Designing a minibinder against the XerD core-binding domain

A lone tryptophan stood out in the target site, on a helical surface where nonpolar side chains lay beside a run of acidic ones. The target was the core-binding domain of the tyrosine recombinase XerD from Caulobacter vibrioides.

Target sequence: SQGEAWADAFLEMMAVERAAARNTLTAYGKDLEDARGFLSRSGHDLHDADAETIEAYFQDLGARGLSPATAARRRSAVRQFYRFVL

Starting minibinder, 94 residues: MITVKLPDFASEKQAREFISSIKGLGLLLAEKYGVEAEARVEGNKAIFVFTNKKGKKVEFEVEAEPVKNPRQLRSQHWFLAYEAIKKVLEKLAQ

A model of the two together, with the target as the first chain:
């Protein structure tokens, strides 16, 4: 899908331009997959989600019983993705 | 030779920096697809020779063009280059 293609392009950019370690890329990949799962429930993907939907995702992370570190990492991965795209 | 021209870079410097990164991207992707790659940079161009295990070769080039009034985001340049290289490598690796 196009959202998957953009996520893959972002992860390759992290590898090439930011020298991201393999573990970082794997973690960000999982974080972006979590976001894609949430977005798909409202008929969206990474490439076509609007700001309101992304904010809803961030609130969903806060409502789940995730550790604070995991929730923060997922927010950071999604924010860095959109900082790259936009 | 397959040529991809990407317009609308903000400056010669940004075009050259992008091309340097695209050389790295092409080499990394070729390794992932099990395709041998030779790459060089000439000005605003990244030039590749990709060779599969059967010895078939494809020459591929990405060129970055600066303009006075750029309208493209860098992520769009990256995405287009990524997709183009991936498409060539997927076909060549089959």

Every structure here was predicted and every outcome computed, with nothing measured.

The binder's second helix supplied most of the starting interface, laying Ser75, Trp78, Phe79 and Tyr82 across the target around Trp6 and Ala9. Its first helix reached the target's Glu12, Val16 and Glu17. Each round made substitutions in the binder, always starting from the best design so far.

Round 1 made A10P, S21A, F48Y and L80E. Only Ser21 had a steady contact, hydrogen-bonding to target Glu17. The variant was predicted to bind worse, and its placement was uncertain. Losing the serine hydroxyl may have mattered, as may changes to the binder's own fold.

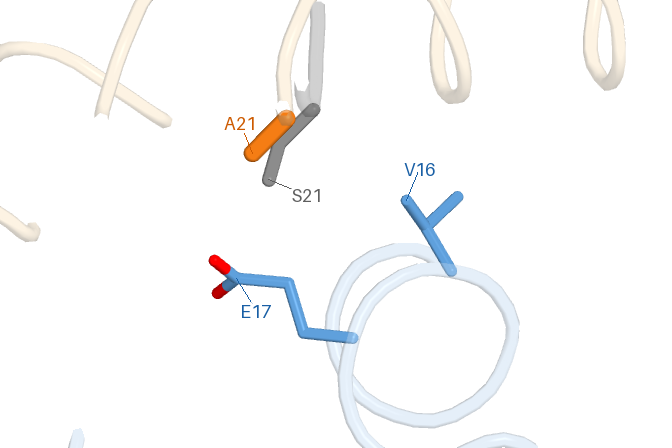
S21A beside target Val16 and Glu17, with the old side chain gray, the new one orange and target residues blue. The close-ups each come from a single predicted structure, whose polar contacts are dashed; the description keeps to bonds found in a majority of the models.

Round 2 combined S21D, Q76A, Y82W and E83V. On the target, Ser21 had bonded to Glu17, Gln76 had touched Trp6, Tyr82 had covered Asp8, Ala9 and Glu12, and Glu83 had grazed Ala5. The calculation strongly disfavored the set. No reliable complex emerged, and repulsion between the new aspartate and target Glu17 was one possible cause.

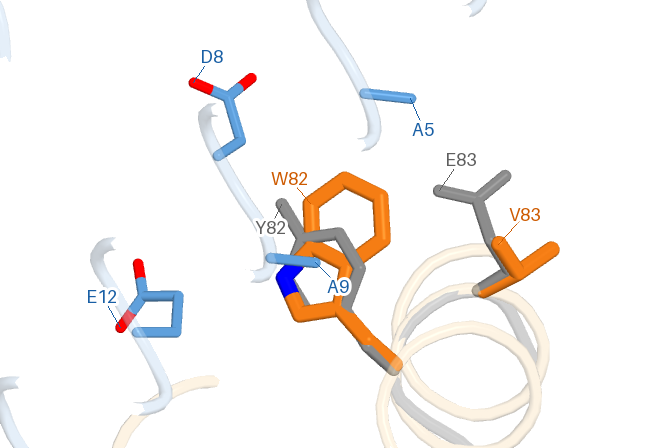
Y82W and E83V laid onto the earlier design's pose, with target Ala5, Asp8, Ala9 and Glu12.

Round 3 introduced G24A, L28H, F79Y and Y82H. Gly24 had brushed target Val16, and Leu28 had only skimmed target Glu12, Ala15 and Val16. Phe79 had rested on target Ala5 and Trp6, and Tyr82 on target Asp8, Ala9 and Glu12. The modelled interface improved greatly, and all four substitutions were carried forward in the new best design so far.

His28 now hydrogen-bonded to target Glu12 and leaned on Val16, while Ala24, Tyr79 and His82 kept their predecessors' contacts. Elsewhere, binder Lys86 gained a salt bridge with target Asp8, and binder Leu25 lost touch with target Val16. Histidine can both lie against a surface and donate a hydrogen bond, which plausibly suited this acidic stretch, though no one substitution could be credited.

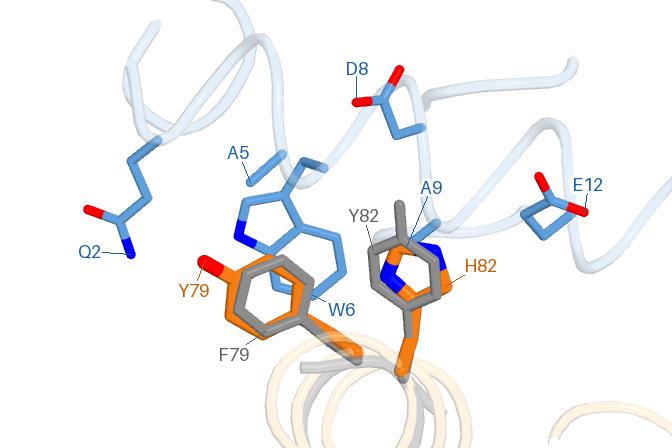
Y82H and F79Y with target Ala5, Trp6, Asp8, Ala9 and Glu12.

Round 4 tried L73N, S75A, Q76N and E83K. Ser75 had nestled against target Trp6, Phe84 and Val85, hydrogen-bonding to the backbone of Phe84 and Val85. Leu73 had touched target Leu86, Gln76 target Trp6, and Glu83, faintly, target Ala5. These changes were predicted to diminish binding sharply. The binder could not be placed with confidence, perhaps because alanine had no hydroxyl to offer the target backbone and asparagine was a poor partner for target Leu86.

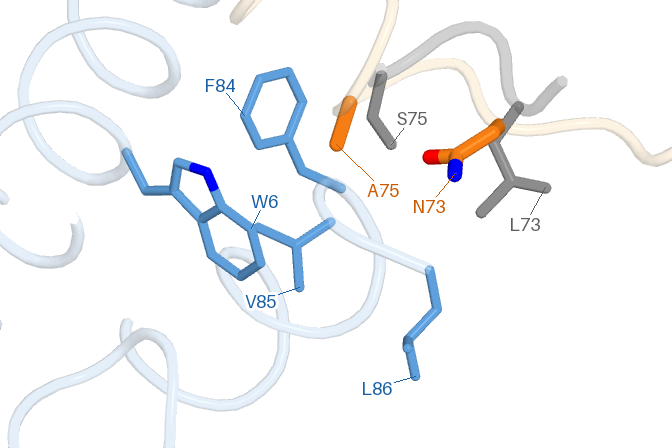
S75A and L73N with target Trp6, Phe84, Val85 and Leu86.

Round 5 made L73E, S75A, Y79L and H82R. Leu73 and Ser75 had held the target's Phe84 to Leu86 segment, while Tyr79 and His82 had followed its helix from Ala5 to Glu12. The design was predicted to bind far worse. Its new contacts were uncertain, but both patches may have been weakened at once.

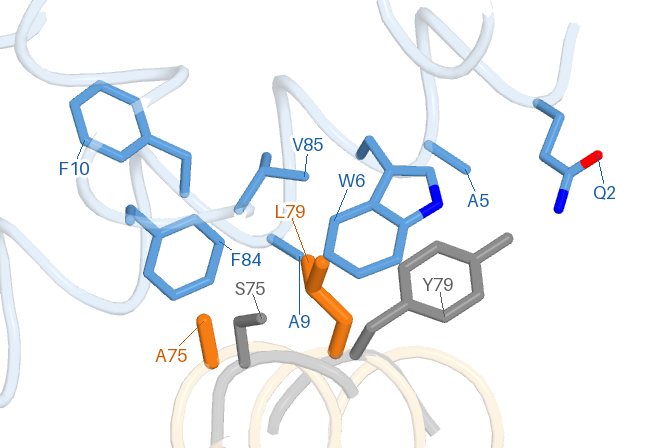
S75A and Y79L laid onto the earlier design's pose, with target Ala5, Trp6, Phe84 and Val85.

Round 6 joined S21K to S75A, Y79L and H82R, altering the serine bonded to target Glu17 along with residues that had met target Trp6, Phe84 and Glu12. It was heavily disfavored by the calculation, which found no dependable arrangement. Extra positive charge near the acidic surface apparently could not make up for the side chains removed.

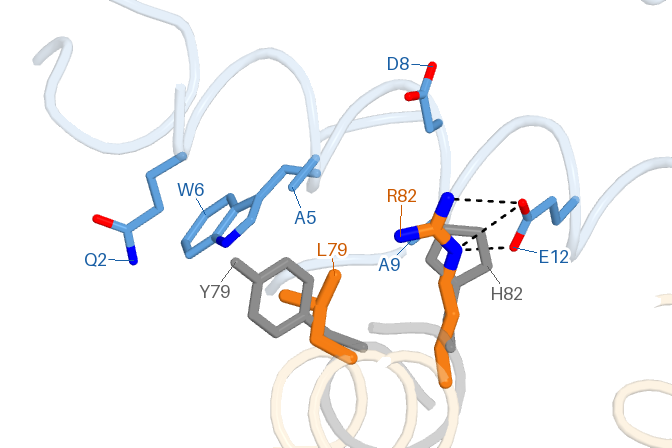
H82R and Y79L with target Ala5, Trp6, Asp8, Ala9 and Glu12.

Round 7 tested S75V alone, at the serine that had sat against target Trp6 and bonded to the backbone of Phe84 and Val85. The modelled interface deteriorated badly. Valine touched the same residues and made a backbone-to-backbone hydrogen bond with Val85, but the bond to Phe84 was gone.

Binder His28, Leu29 and Lys32 also lost their interactions with target Glu12, although Leu25, Leu73 and Arg74 picked up contacts with target Glu12, Trp6 and Phe84, respectively. A branched side chain with no hydroxyl seemed to shift how the whole binder sat.

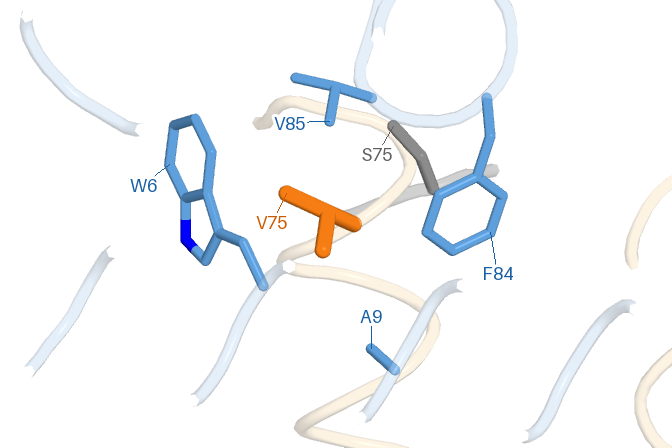
S75V with target Trp6, Ala9, Phe84 and Val85.

Round 8 combined S21A, S75M, Y79L and H82R. The serines had bonded to target Glu17 and the target backbone, and the rings had covered the target helix from Ala5 to Glu12. Predicted binding was far worse.

On the target, Ala21 touched Glu17 without a hydrogen bond, Met75 reached Ala9 but lacked the bond to Phe84, Leu79 made only glancing contact, and Arg82 formed a salt bridge with Glu12. As with valine at position 75, binder His28, Leu29 and Lys32 lost their interactions with Glu12. This suggested a similar shift, which the new contacts did not repay.

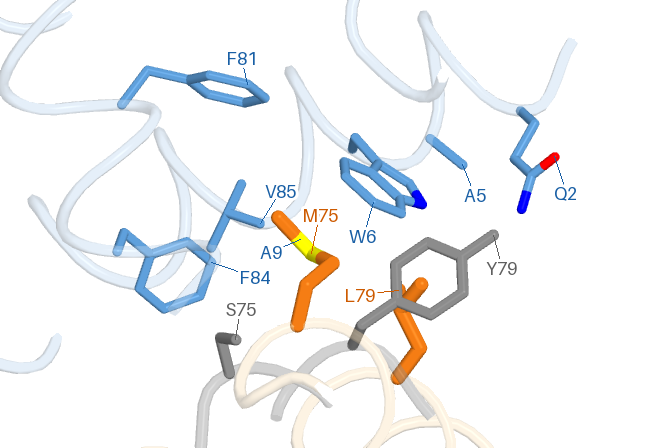
S75M and Y79L with target Ala5, Trp6, Ala9, Phe84 and Val85.

Round 9 made the single substitution S75Y, where serine had met target Trp6, Phe84 and Val85. The calculation strongly disfavored it and left the binder's position unresolved. Tyrosine carries its hydroxyl at the far end of a ring, and was probably too large to reproduce serine's close approach to the backbone.

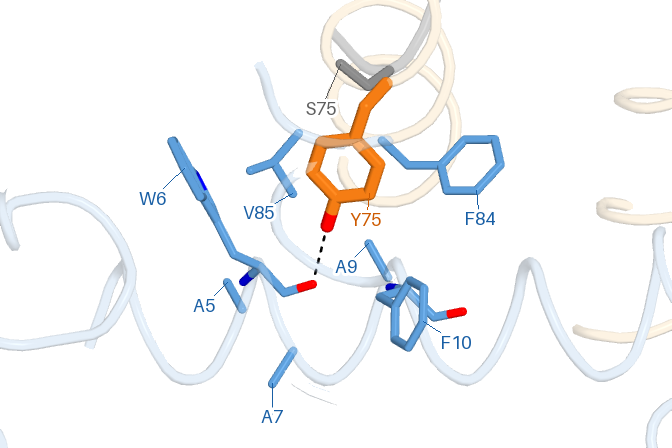
S75Y with target Trp6, Ala9, Phe10, Phe84 and Val85.

Round 10 introduced H28E, S75I, Y79V and H82W. His28 had bonded to target Glu12, His82 had also touched it, and Ser75 and Tyr79 had flanked target Trp6. The set was predicted to diminish binding greatly, and gave no trustworthy contacts. Glutamate may have repelled Glu12, while isoleucine repeated the branching of valine at position 75.

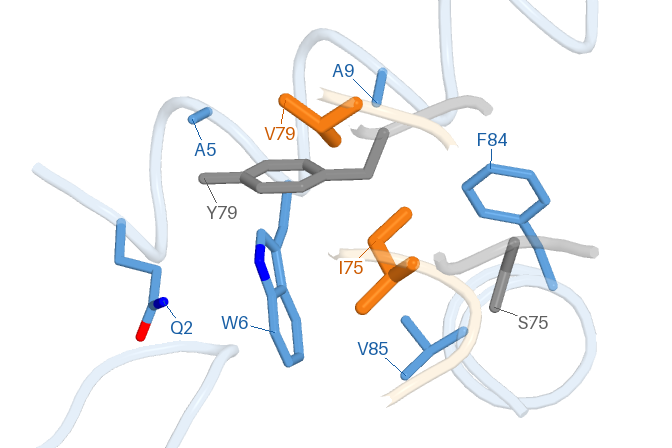
S75I and Y79V with target Ala5, Trp6, Phe84 and Val85.

Round 11 tried H28K, S75M, W78Y and Y79L. Trp78 had spanned target Ala9, Met13, Val16, Glu17 and Phe84, with a hydrogen bond to the Ala9 backbone, and the others had met target Glu12 or Trp6. This variant was predicted to bind far worse, with no settled placement. A smaller central ring was one plausible cause among several.

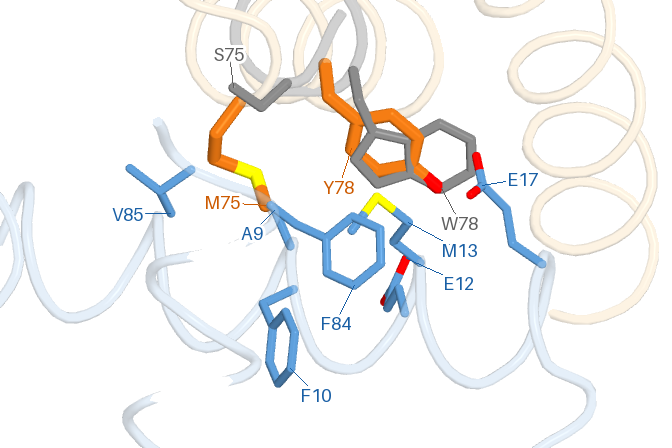
W78Y and S75M with target Ala9, Met13, Glu17, Phe84 and Val85.

Round 12 made H28Y, S75M, W78R and E83F. His28, Ser75 and Trp78 had each hydrogen-bonded to the target, whereas Glu83 had scarcely reached its Ala5. The calculation disfavored the combination by a wide margin. The complex was too uncertain to read, but charged arginine seemed ill suited to target Met13 and Phe84, even with Glu17 nearby.

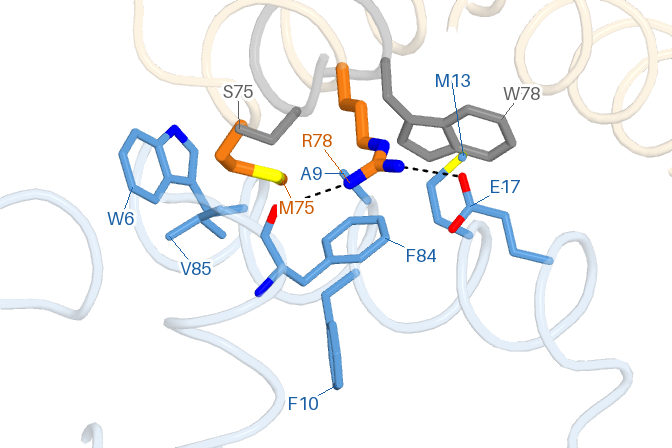
W78R and S75M with target Trp6, Met13, Glu17 and Phe84.

Round 13 combined H28R, L29R, S75L and Y79I. His28 and Leu29 had contacted target Glu12, and Ser75 and Tyr79 target Trp6. Predicted binding diminished steeply, and no clear binding geometry remained. Any attraction between the arginines and Glu12 was presumably outweighed, perhaps by the loss of Ser75.

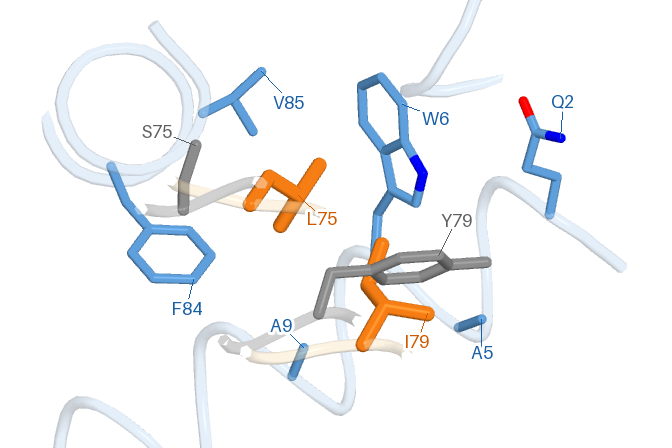
S75L and Y79I with target Ala5, Trp6, Phe84 and Val85.

Round 14 introduced S21A, A37G, W78Y and Y79L. Ser21 had bonded to target Glu17, Trp78 had covered the center of the site, and Tyr79 had lain on target Ala5 and Trp6. Ala37, in a strand, had no steady partner. The modelled interface deteriorated markedly.

Tyr78 kept target Met13 and Phe84 but lost Ala9, Val16, Glu17 and the backbone hydrogen bond. Ala21 only grazed Glu17, while Leu79 retained the tyrosine's partners. The visible losses pointed to positions 78 and 21, although glycine could also have loosened the strand.

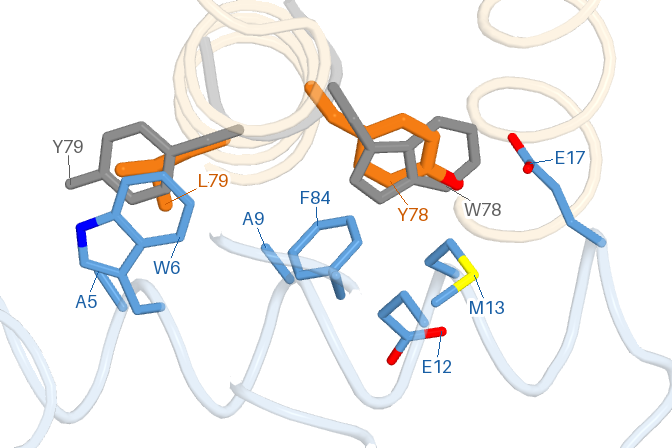
W78Y and Y79L with target Ala5, Trp6, Ala9, Met13 and Phe84.

Round 15 tested K32L, at a lysine that had formed a salt bridge with target Glu12. The variant was predicted to bind far worse and could not be positioned reliably. Leucine cannot pair with a carboxylate, so the charge pair had probably been important.

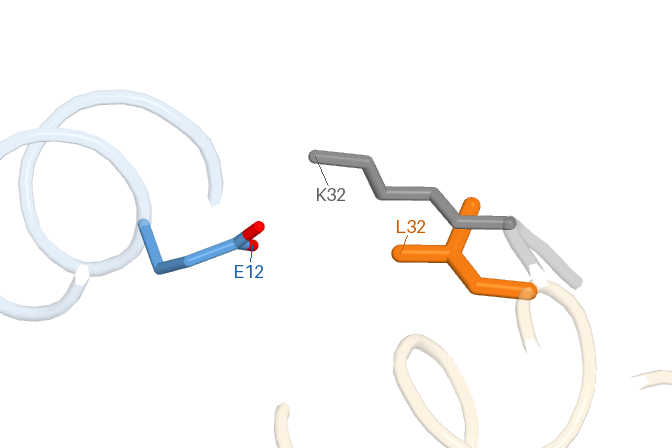
K32L with target Glu12.

Round 16 made W78I, where the indole had stretched from target Ala9 across Met13 to Phe84. It was strongly disfavored by the calculation, leaving no credible complex. Isoleucine likely lacked both the breadth to cover this patch and the ring NH to bond to the Ala9 backbone.

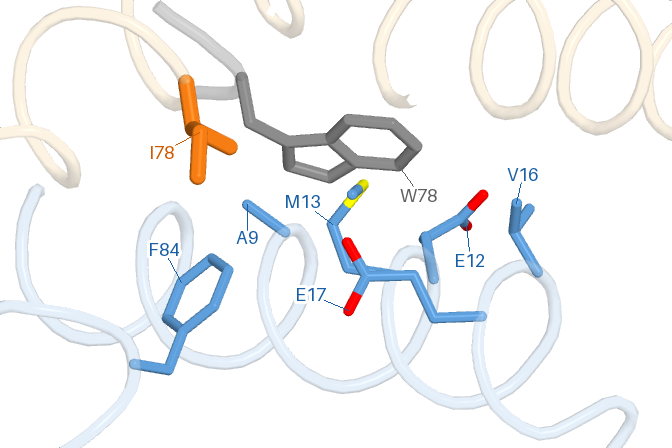
W78I with target Ala9, Met13, Val16, Glu17 and Phe84.

Round 17 tried H82S, at the ring lying over target Asp8, Ala9 and Glu12. The substitution was predicted to diminish binding severely. The new contacts could not be established, but serine was probably too short to cover that stretch, despite being polar.

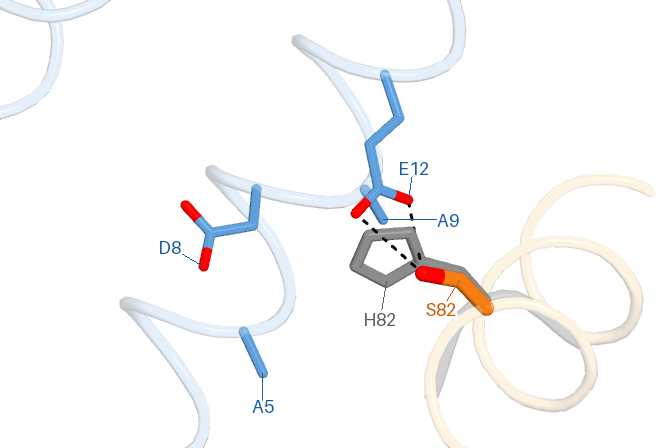
H82S with target Ala5, Asp8, Ala9 and Glu12.

Round 18 introduced R74N, replacing the arginine in a salt bridge with target Glu17. Predicted binding was much worse, and the binder's placement became doubtful. Short, neutral asparagine presumably supplied neither the reach nor the charge.

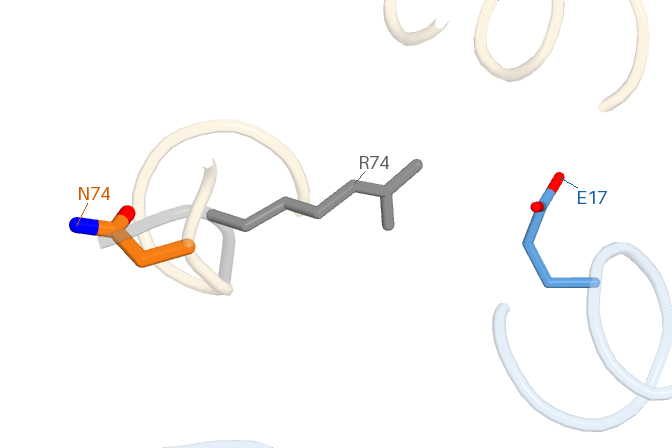
R74N with target Glu17.

Round 19 made D8G at the binder's own Asp8, a loop residue without lasting target contact. The change was predicted to boost binding and was kept. Glycine made no steady contact either, so the contacts did not explain the gain.

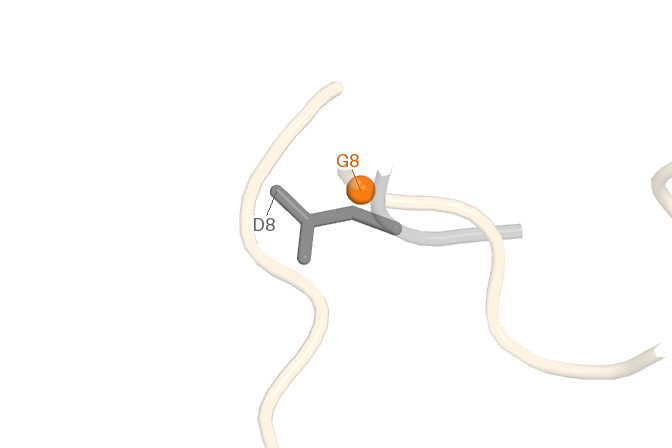
D8G in the binder, with no target residue close enough to be drawn.

The best design overall came from round 19 and carried D8G, G24A, L28H, F79Y and Y82H. It was predicted to bind far better than the start, with a confidently modelled interface.

Final sequence: MITVKLPGFASEKQAREFISSIKALGLHLAEKYGVEAEARVEGNKAIFVFTNKKGKKVEFEVEAEPVKNPRQLRSQHWYLAHEAIKKVLEKLAQ

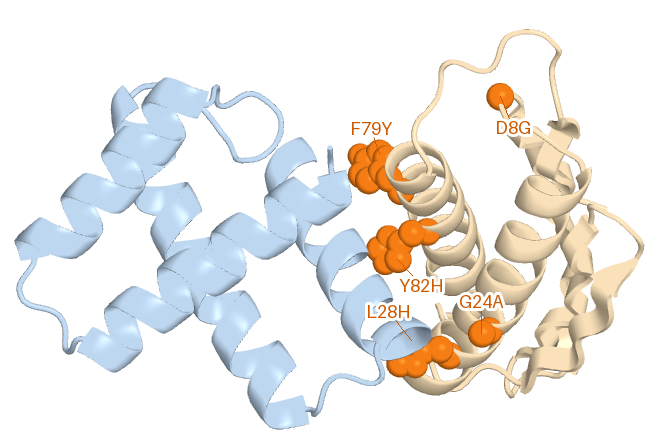
The whole final complex, with the target pale blue, the binder pale orange and side chains that differ from the start as orange spheres.

Against this target, the predictions favored a binder helix with tryptophan at position 78, covering the patch around target Met13 and Phe84 and bonding to the Ala9 backbone, and a small serine at 75, bonding to the backbone of target Phe84 and Val85. Around these, binder Tyr79 and Gln76 lay against target Trp6 and binder Leu73 against target Leu86, though none of the three was varied alone.

The predictions also favored charged or hydrogen-bonding partners for the target's acids: binder Lys32 and His28 for Glu12, Arg74 and Ser21 for Glu17, and Lys86 for Asp8, with a histidine ring at 82 spanning target Asp8 to Glu12. They disfavored larger or branched side chains at 75, trading the indole at 78 for something smaller, shrinking 82 to serine, and removing the positive charge at 32 or 74. Acidic residues facing target Glu12 or Glu17 also looked unfavorable, but were tried only alongside other substitutions.